# A nanobody against a nucleotidyltransferase: swaps and their predicted effects

Target, a nucleotidyltransferase from Phycisphaerae: MVKQELTTRLRTAIEHSPYRPSIKSVAVFGSHLHGTAGPDSDIDVLIDFTPEATIGLLEFIEIQEQLTAALGRKVDLLTPQSLSKYFRNQVLHEAQPVYEA

Starting nanobody, with residues numbered in order along the chain: QVQLAESGGGLVQPGGSLRLSCSASGGTFNFRIMGWYRQAPGKQRELVASIFGYGGDGTNYADSVKGRFTISRDNVEKRVYLEMNNLKPEDTAVYYCNALNRSKLYWGQGTQVTVSS

In silico complex, binder last:
């Protein structure tokens, strides 16, 4: 699987999402932060919402499922606020940006 | 398995206040999102408030409750709260706590809030 193809599919899915107005940014971060890797591993995706967004748990799940369908791989969707403070700064520094509003 | 339990509902006059509490038991208090939904009779369930993250940051609210309701989270007591001020008859509903672990969705049983003179 080519990583550039993955990021292109992800960007396209976000650009066509009905939730796009609520999305500030999206990035991918790697398994090296978790100590796991593999061609079938979940895709770790970092999403940040606009301050005006009204995204609850159900909408968050729907976004995760839409991205999973678009990538053909399970997406593990996280917000910056849900990262432990122990490695949050490292993840934000190393994450590969895919979408910026 | 994690179990969520709401408390603090009741009958209150318009303009009054209530504080809902949701306790989590039976697992790790390590949810990516927690929140409150409500459902009034004959209406669809709607988002009230959500909180991302473990430190109580990353809150958002439905427009109908902004400025009146406050969501917060206590990781030591393993609770999420909804402080409801300036209550209106339109706030009458069953309020449900919910939470998302990595991919598991949990709901509480609901607590009734009735705003009536």
């Amino acid at each position: 699987m080519v990583k550039q193809e993955l990021t292109t599919r992800l960007r396209t899915a976000i650009e066509h999402s009905p939730y796009r107005p609520s999305i500030k940014s999206v990035a991918v971060f790697g398994s090296h932060l978790h100590g796991t890797a593999g061609p079938d591993s979940d895709i770790d995706v970092l999403i940040d919402f606009t301050p005006e967004a009204t995204i609850g748990l159900l909408e968050f799940i729907e976004i995760q499922e839409q991205l999973t369908a678009a990538l053909g791989r399970k997406v593990d969707l996280l917000t910056p606020q849900s990262l432990s403070k122990y490695f949050r700064n490292q993840v934000l520094h190393e994450a590969q940006p895919v979408y910026e509003a | 398995q994690v179990q969520l339990a709401e408390s603090g509902g009741g009958l209150v006059q318009p303009g009054g206040s209530l504080r809902l509490s949701c306790s989590a038991s039976g697992g790790t208090f390590n949810f990516r999102i927690m929140g409150w939904y409500r459902q009034a009779p004959g209406k669809q369930r709607e988002l009230v408030a959500s909180i991302f993250g473990y430190g109580g940051d990353g809150t958002n609210y439905a427009d109908s409750v902004k400025g009146r309701f406050t969501i917060s989270r206590d990781n030591v007591e393993k609770r999420v709260y909804l402080e409801m001020n300036n209550l209106k008859p339109e706030d009458t509903a069953v309020y449900y706590c919910n939470a998302l672990n990595r991919s598991k969705l949990y709901w509480g049983q609901g607590t009734q809030v009735t705003v009536s003179s």

Nothing here has been tested at the bench: the structures and every effect on binding are a model's predictions.

## CDR1 and the acidic edge at Asp76

Q: The first step combines p.Arg32Asn in CDR1 with p.Gly53Ser in CDR2. The binder's Arg32 forms a salt bridge with target Asp76, hydrogen-bonds to the backbone of Leu77 and rests against Leu78 and Ser82. Gly53 lies lightly against Gln81 and Ser82. How does the pair fare?

A: The pair is predicted to be damaging, so the starting design remains the incumbent. The model does not settle on a placement for either new residue. One possible cause is the bulk that Ser53 adds close to Gln81 and Ser82, but the two swaps are not separated.

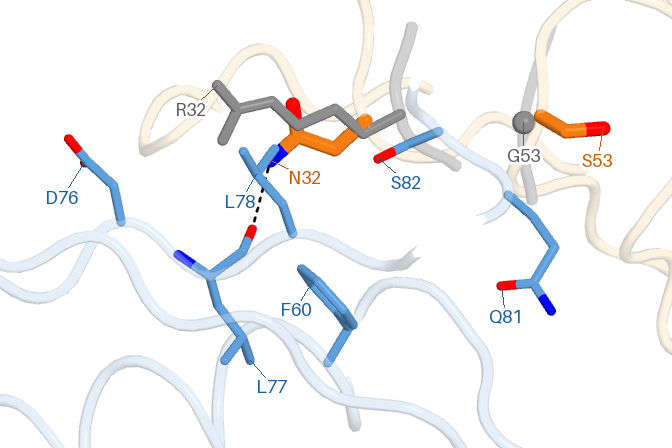
Close-up of p.Arg32Asn and p.Gly53Ser with target residues Phe60, Asp76, Leu77, Leu78, Gln81 and Ser82; old side chains are gray, new ones orange and the target's blue. The close-ups each come from a single predicted structure, whose polar contacts are dashed; the text follows the consensus of the predictions, so the two can differ.

Q: Next come p.Arg32Val, p.Phe52Trp and p.Arg102Tyr. Arg32 has the contacts just described. Phe52, in CDR2, packs against target Phe49, Ile55, Phe60 and Thr79, while Arg102, in CDR3, makes salt bridges with Asp42 and Asp76. What happens when all three change?

A: Predicted binding is weaker, and none of the three is kept. Trp52 holds all of Phe52's contacts and adds Gln81; Tyr102 keeps a hydrogen bond to Asp76; Val32 touches Phe60, Leu78 and Ser82. Losing two positive charges beside an acidic residue at once may outweigh the added packing.

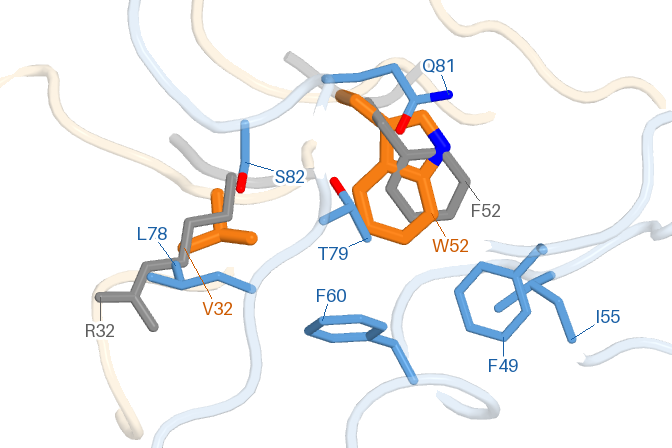
Close-up of p.Phe52Trp and p.Arg32Val with target residues Phe49, Ile55, Phe60, Leu78, Thr79, Gln81 and Ser82.

Q: This step tries p.Arg32Ser, p.Ser50Asp and p.Arg102Lys on the same incumbent. Ser50, in CDR2, hydrogen-bonds to the backbone of target Ile55; the two arginines both pair with Asp76. Can the interface absorb these changes?

A: The trio is expected to be a far weaker binder, and the incumbent stands. None of the new side chains has a reliable modelled position. Lys102 keeps its positive charge, so charge loss at that position cannot be the explanation; the negative charge brought in by Asp50 may contribute.

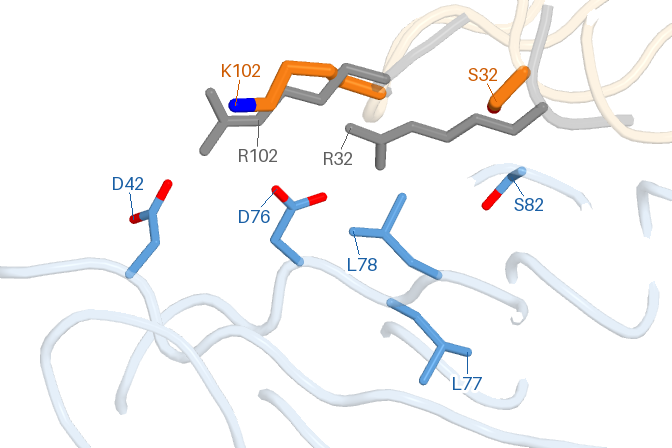
Close-up of p.Arg102Lys and p.Arg32Ser with target residues Asp42, Asp76, Leu77, Leu78 and Ser82.

Q: Now p.Arg32Asn returns, this time with p.Gly56Pro. Arg32 still has its salt bridge to Asp76, whereas Gly56, in CDR2, has no lasting contact with the target. Does the new partner change the result?

A: The pair is predicted to be tolerated, with binding about level, but it is not carried forward. Asn32 now makes a hydrogen bond to Ser82 through its own backbone, and Pro56 stays clear of the target. Arg102 loses its salt bridge with Asp42 and its packing on Asp76. Asn's uncharged side chain cannot replace the salt bridge, yet that loss appears affordable here.

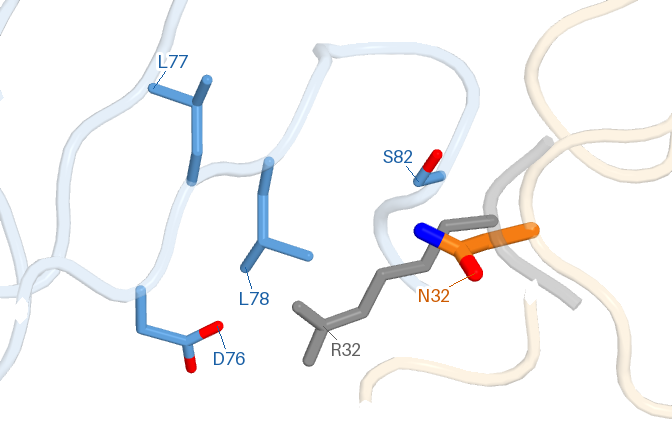
Close-up of p.Arg32Asn with target residues Asp76, Leu77, Leu78 and Ser82.

## The nonpolar helix: Leu57, Phe60 and Ile61

Q: The next step joins p.Ser50Ala, p.Asp57Ala and p.Leu100Phe. Ser50 hydrogen-bonds to Ile55's backbone, Asp57 rests on Gln81, and Leu100, in CDR3, nestles against target Leu57, Phe60 and Ile61. Is a larger nonpolar residue at 100 welcome in this company?

A: The combination is expected to be a weaker binder and is dropped. The modelled positions of all three new residues are uncertain. Ala50 has no side-chain group able to make Ser50's hydrogen bond, which may be part of the cost, though the result cannot be divided among the swaps.

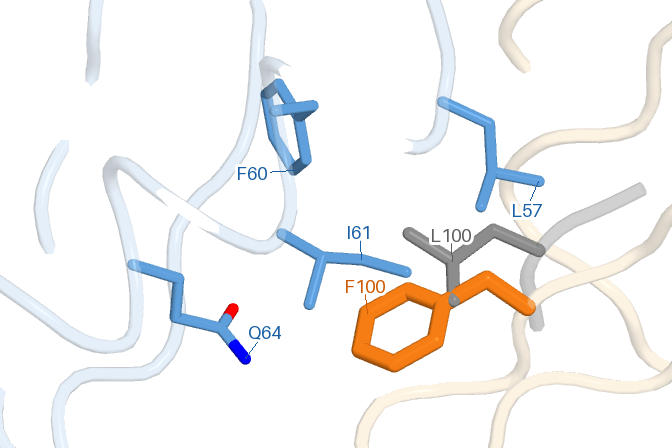
Close-up of p.Leu100Phe with target residues Leu57, Phe60, Ile61 and Gln64.

Q: Here p.Gly58Arg, p.Ala99Ile and p.Leu105Arg are made together. Gly58, in CDR2, grazes target Gln81; Ala99, in CDR3, grazes Leu57; Leu105, also in CDR3, packs against Leu57 and Ile61. What do two new arginines do?

A: The set is predicted to be severely damaging, and the incumbent is unchanged. No dependable placement emerges for the new residues. A plausible reason is that Arg105 puts a charge where Leu105 met the nonpolar Leu57 and Ile61, but its companions may share the blame.

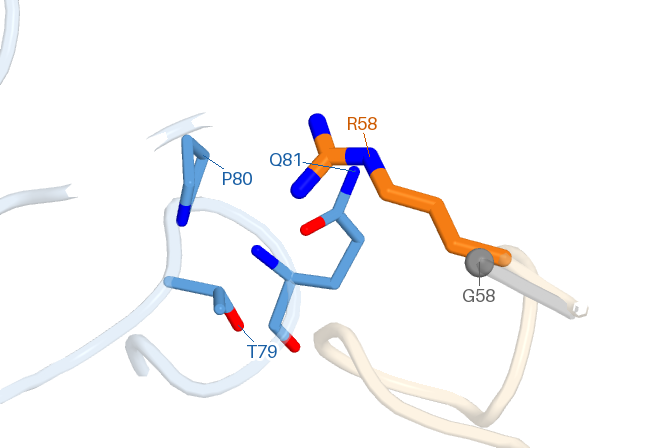
Close-up of p.Gly58Arg, laid onto the earlier design's pose, with target residues Thr79, Pro80 and Gln81.

Q: Consider p.Arg32Lys, p.Ile33Thr and p.Ala99Val. Arg32 holds Asp76, Ile33 in CDR1 packs on target Leu57 and Phe60, and Ala99 lightly meets Leu57. How much do these milder changes matter?

A: Little, by the model's account: predicted binding is essentially unchanged, and the incumbent stays as it was. Lys32 only brushes Ser82, Thr33 keeps Leu57 but not Phe60, and Val99 touches what Ala99 did. Phe52 gives up Phe49, and Arg102 its salt bridge with Asp42 and packing on Asp76. New packing by the binder's Tyr37 on Gly56 and Leu105 on Leu58 may offset these losses.

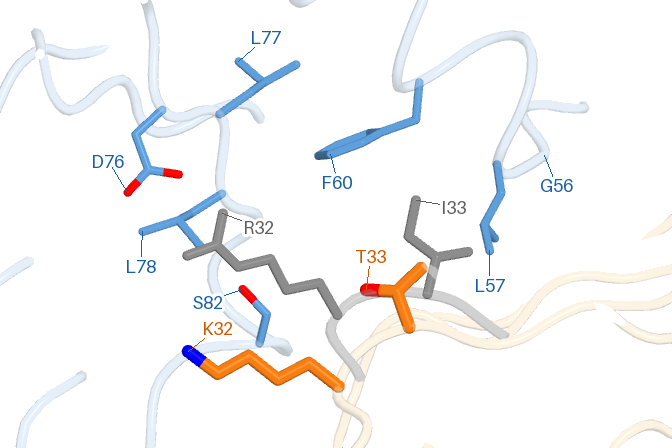
Close-up of p.Arg32Lys and p.Ile33Thr with target residues Gly56, Leu57, Phe60, Asp76, Leu77, Leu78 and Ser82.

## CDR3 along the helix and toward Asp42

Q: This step groups p.Arg32Asn with p.Lys104Asp and p.Leu105Pro. Arg32 has its salt bridge to Asp76, Lys104 in CDR3 has no steady target contact, and Leu105 packs on Leu57 and Ile61. Does the trio help or hurt?

A: It is predicted to be advantageous, and all three swaps enter the new incumbent. Asn32 keeps only light contacts, and Asp104 still stands away from the target. Pro105 is also nonpolar, which probably lets it keep Leu57 and Ile61. Ser103 gains a hydrogen bond to Gln64 and Phe52 gains packing on Gln81, while Arg102 loses Asp42. Which swap drives the gain is not shown.

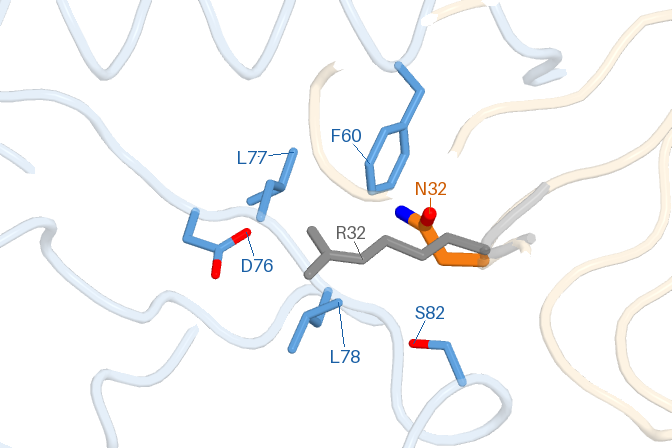
Close-up of p.Arg32Asn with target residues Phe60, Asp76, Leu77, Leu78 and Ser82.

Q: On this new incumbent, p.Gly58Pro, p.Arg102Leu and p.Ser103Ala are tried. Gly58 skims Gln81, Arg102 now lies lightly by Gln64 and Asp76, and Ser103 hydrogen-bonds to Gln64. Are these contacts worth keeping?

A: Predicted binding is weaker without them, so the incumbent holds. Pro58 packs on Gln81, but Leu102 only skims Leu78, and Ala103 only grazes Gln64 and Lys74. Elsewhere, Tyr54's backbone hydrogen bond with Gln81 and Asn60's hydrogen bond to Ile55's backbone disappear. Replacing polar side chains with nonpolar ones near Gln64 and Asp76 is a likely cost.

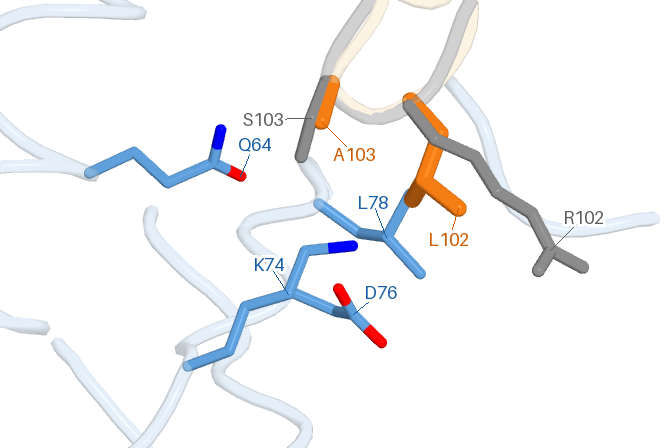
Close-up of p.Arg102Leu and p.Ser103Ala with target residues Gln64, Lys74, Asp76 and Leu78.

Q: The swaps now are p.Ile33Thr, p.Ala99Leu and p.Leu100Arg. Ile33 packs on Leu57 and Phe60, Ala99 touches Leu57 faintly, and Leu100 sits against Leu57, Phe60 and Ile61. Will the helix accept them?

A: The answer is a large predicted loss of binding, and nothing is carried forward. The model gives no trustworthy position for the new residues. Arg100 would bring a charge to a nonpolar patch, a reasonable suspect, although the three changes are not tested apart.

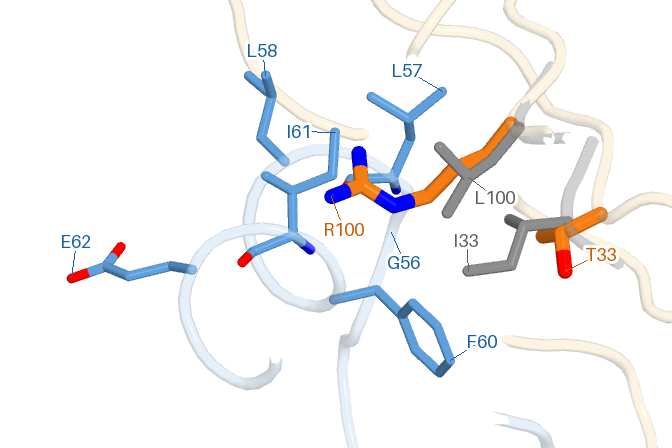
Close-up of p.Ile33Thr and p.Leu100Arg, laid onto the earlier design's pose, with target residues Gly56, Leu57, Leu58, Phe60, Ile61 and Glu62.

Q: Three more swaps follow: p.Ile33Leu, p.Gly56Pro and p.Ser103Tyr. Ile33 packs on Leu57 and Phe60, Gly56 makes no steady contact, and Ser103 hydrogen-bonds to Gln64. What does a large aromatic residue do at 103?

A: The trio is expected to be a stronger binder and becomes the incumbent. Tyr103 hydrogen-bonds to Asp42 and packs on Gln64, Lys74, Val75 and Asp76; its greater size plausibly allows this wider contact. Leu33 keeps both of Ile33's partners, and Pro56 remains off the target. Arg102 regains its salt bridge with Asp42, while contacts to Gln81 from Phe52 and Tyr54 are lost. Credit stays shared.

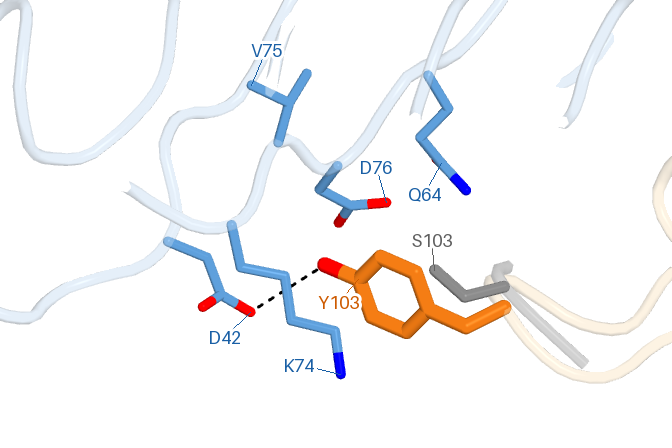
Close-up of p.Ser103Tyr with target residues Asp42, Gln64, Lys74, Val75 and Asp76.

## CDR2 between Phe49 and Gln81

Q: Against the updated incumbent come p.Gly53Ser, p.Asp57Tyr and p.Leu100Ile. Gly53 and Asp57 sit lightly by Gln81, with Gly53 also near Ser82; Leu100 packs on Leu57, Phe60 and Ile61. Is so modest a change as Leu to Ile safe in this setting?

A: This group is predicted to be far weaker, and the incumbent remains. Where the new side chains sit is unclear. Ile100 is as nonpolar as Leu100, so polarity does not explain a loss there; the bulk of Tyr57 near Gln81 may matter, but the contacts do not settle it.

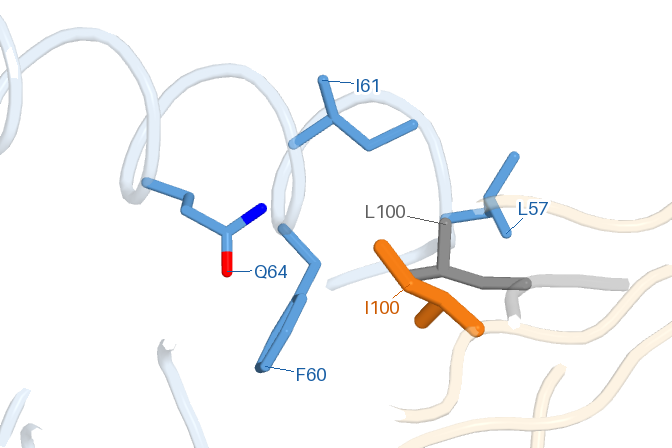
Close-up of p.Leu100Ile with target residues Leu57, Phe60, Ile61 and Gln64.

Q: CDR2 takes all of the next swaps: p.Phe52Ile, p.Gly53His and p.Gly58Glu. Phe52 packs on Phe49, Ile55, Phe60 and Thr79, while the two glycines skim Gln81, Gly53 meeting Ser82 as well. Can Ile stand in for Phe?

A: Not in this combination, which is expected to bind far more weakly; the incumbent is kept. The new residues cannot be placed with confidence. Ile52 is smaller and has no aromatic ring, so it may fill the space among Phe49, Ile55 and Phe60 less well. The two glycine replacements cloud that reading.

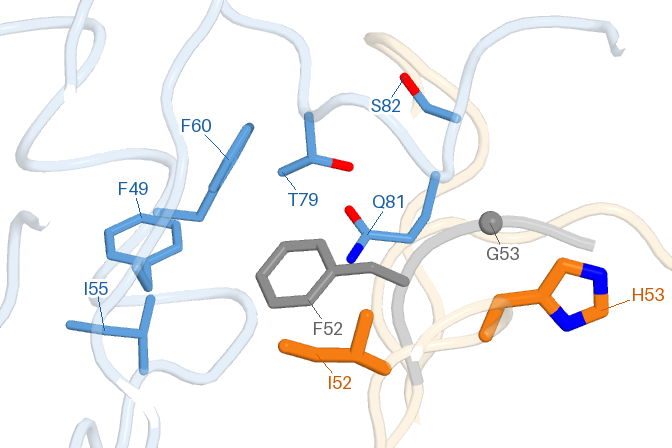
Close-up of p.Phe52Ile and p.Gly53His with target residues Phe49, Ile55, Phe60, Thr79, Gln81 and Ser82.

Q: A related set is p.Ser50Tyr, p.Phe52Leu and p.Gly53Leu. Ser50 hydrogen-bonds to Ile55's backbone, Phe52 covers Phe49, Ile55, Phe60 and Thr79, and Gly53 lies near Gln81 and Ser82. Does more nonpolar surface around position 52 help?

A: The model predicts a severe loss, and the swaps are set aside. Again the new contacts cannot be read reliably. Tyr50 is much larger than Ser50 and may crowd the spot beside Ile55, but no single swap is isolated.

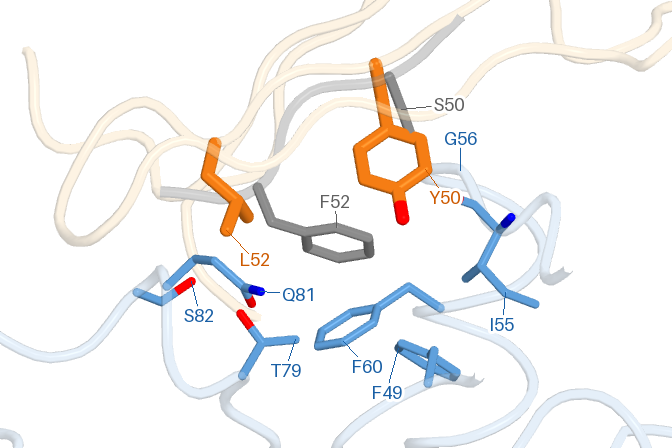
Close-up of p.Phe52Leu and p.Ser50Tyr, laid onto the earlier design's pose, with target residues Phe49, Ile55, Gly56, Phe60, Thr79, Gln81 and Ser82.

## All three CDRs

Q: One swap per loop makes up this step: p.Leu33Arg, p.Phe52Pro and p.Tyr103Phe. Leu33 packs on Leu57 and Phe60, Phe52 on Phe49, Ile55, Phe60 and Thr79, and Tyr103 combines its hydrogen bond to Asp42 with packing on Gln64, Lys74, Val75 and Asp76. What is the joint effect?

A: It is predicted to be strongly damaging, leaving the incumbent in place. The modelled contacts are too uncertain to describe. Arg33 would set a charge against Leu57 and Phe60, which probably hurts; how much Phe103 adds by lacking tyrosine's hydroxyl cannot be told.

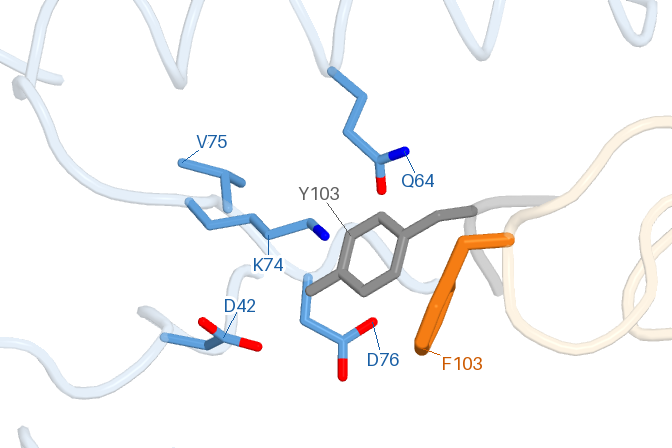
Close-up of p.Tyr103Phe, laid onto the earlier design's pose, with target residues Asp42, Gln64, Lys74, Val75 and Asp76.

Q: Two residues without steady target contacts change next: p.Asn30Asp in CDR1 and p.Asn101Arg in CDR3. Can swaps away from the target's surface matter?

A: They are predicted to be advantageous, and both join the incumbent. Neither Asp30 nor Arg101 gains a steady contact with the target, so the contacts do not explain the improvement, and the pair does not show which swap is responsible.

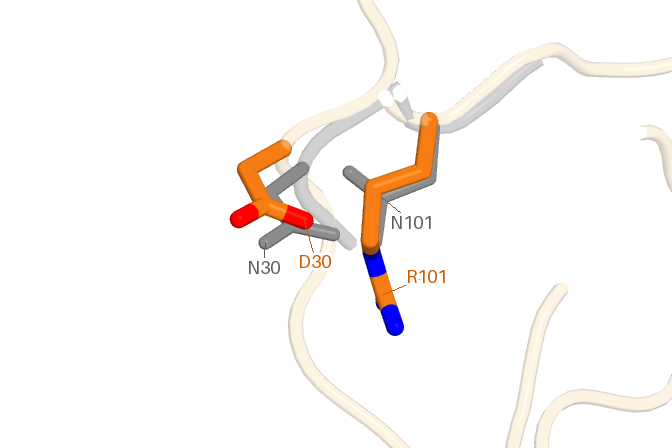
Close-up of p.Asn30Asp and p.Asn101Arg, with no target residue close enough to be drawn.

Q: This step makes p.Asn32Arg, p.Tyr103Leu and p.Pro105Leu. Asn32 only grazes Phe60, Leu77 and Ser82; Tyr103 hydrogen-bonds to Asp42 and packs on Gln64, Lys74, Val75 and Asp76; Pro105 packs on Leu57 and Ile61. Does restoring Arg32 pay?

A: Even with Arg32's salt bridge to Asp76 restored, predicted binding is far weaker, and the incumbent stays. Leu105 keeps Leu57 and Ile61. Leu103 retains only Gln64 and Lys74; having no polar group in its side chain, it cannot replace the hydrogen bond to Asp42, a likely part of the loss. Phe52 also loses Phe60, and Trp107 loses Leu57.

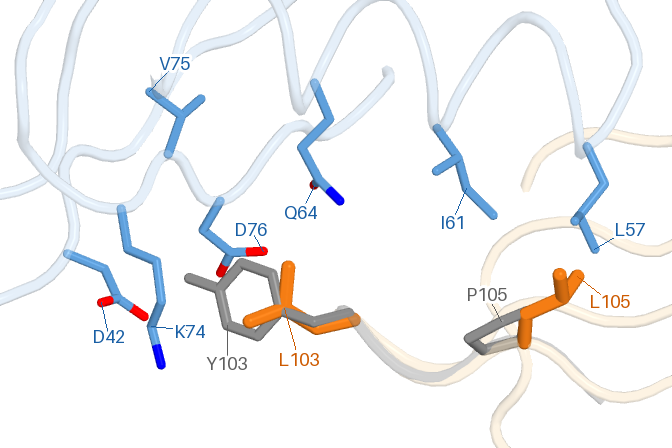
Close-up of p.Tyr103Leu and p.Pro105Leu with target residues Asp42, Leu57, Ile61, Gln64, Lys74, Val75 and Asp76.

The last incumbent, carrying Asp30, Asn32, Leu33, Pro56, Arg101, Tyr103, Asp104 and Pro105, is the best design overall and is predicted to bind far more strongly than the start.

Best design: QVQLAESGGGLVQPGGSLRLSCSASGGTFDFNLMGWYRQAPGKQRELVASIFGYGPDGTNYADSVKGRFTISRDNVEKRVYLEMNNLKPEDTAVYYCNALRRYDPYWGQGTQVTVSS

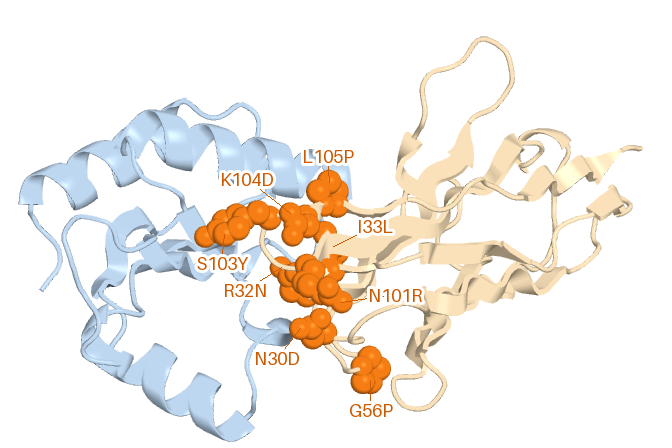
The whole final complex, with the target pale blue, the binder pale orange and the side chains that differ from the start shown as orange spheres.

## What this target wants from a binder

The predictions favor a nonpolar core against the target's Leu57, Phe60 and Ile61, built from Leu33, Leu100 and Pro105. Arginine at any of these positions appears only in groups with large predicted losses. Position 100 looks particular: Phe and Ile also sit in losing groups, so Leu is the safer choice.

In CDR2, the predictions favor Phe52 among Phe49, Ile55, Phe60 and Thr79, and a small, polar Ser50 beside Ile55. Every replacement tried at either position belongs to a losing group. The same holds for Gly53, Asp57 and Gly58 near Gln81, so changes there deserve caution, though none was tested alone.

Toward Asp42 and Asp76, a large aromatic residue with a hydroxyl, Tyr103, is favored, with Arg102 supplying positive charge beside it. Arg32 seems dispensable: Asn32 is part of the best design, and restoring the arginine does not rescue a group that loses Tyr103.

Tyr37, Leu47, Asn60, Asn98 and Trp107 also touch the target, but they were never varied, so how much they matter remains open. The gain that came with Asp30 and Arg101 is a reminder that contacts do not explain every prediction.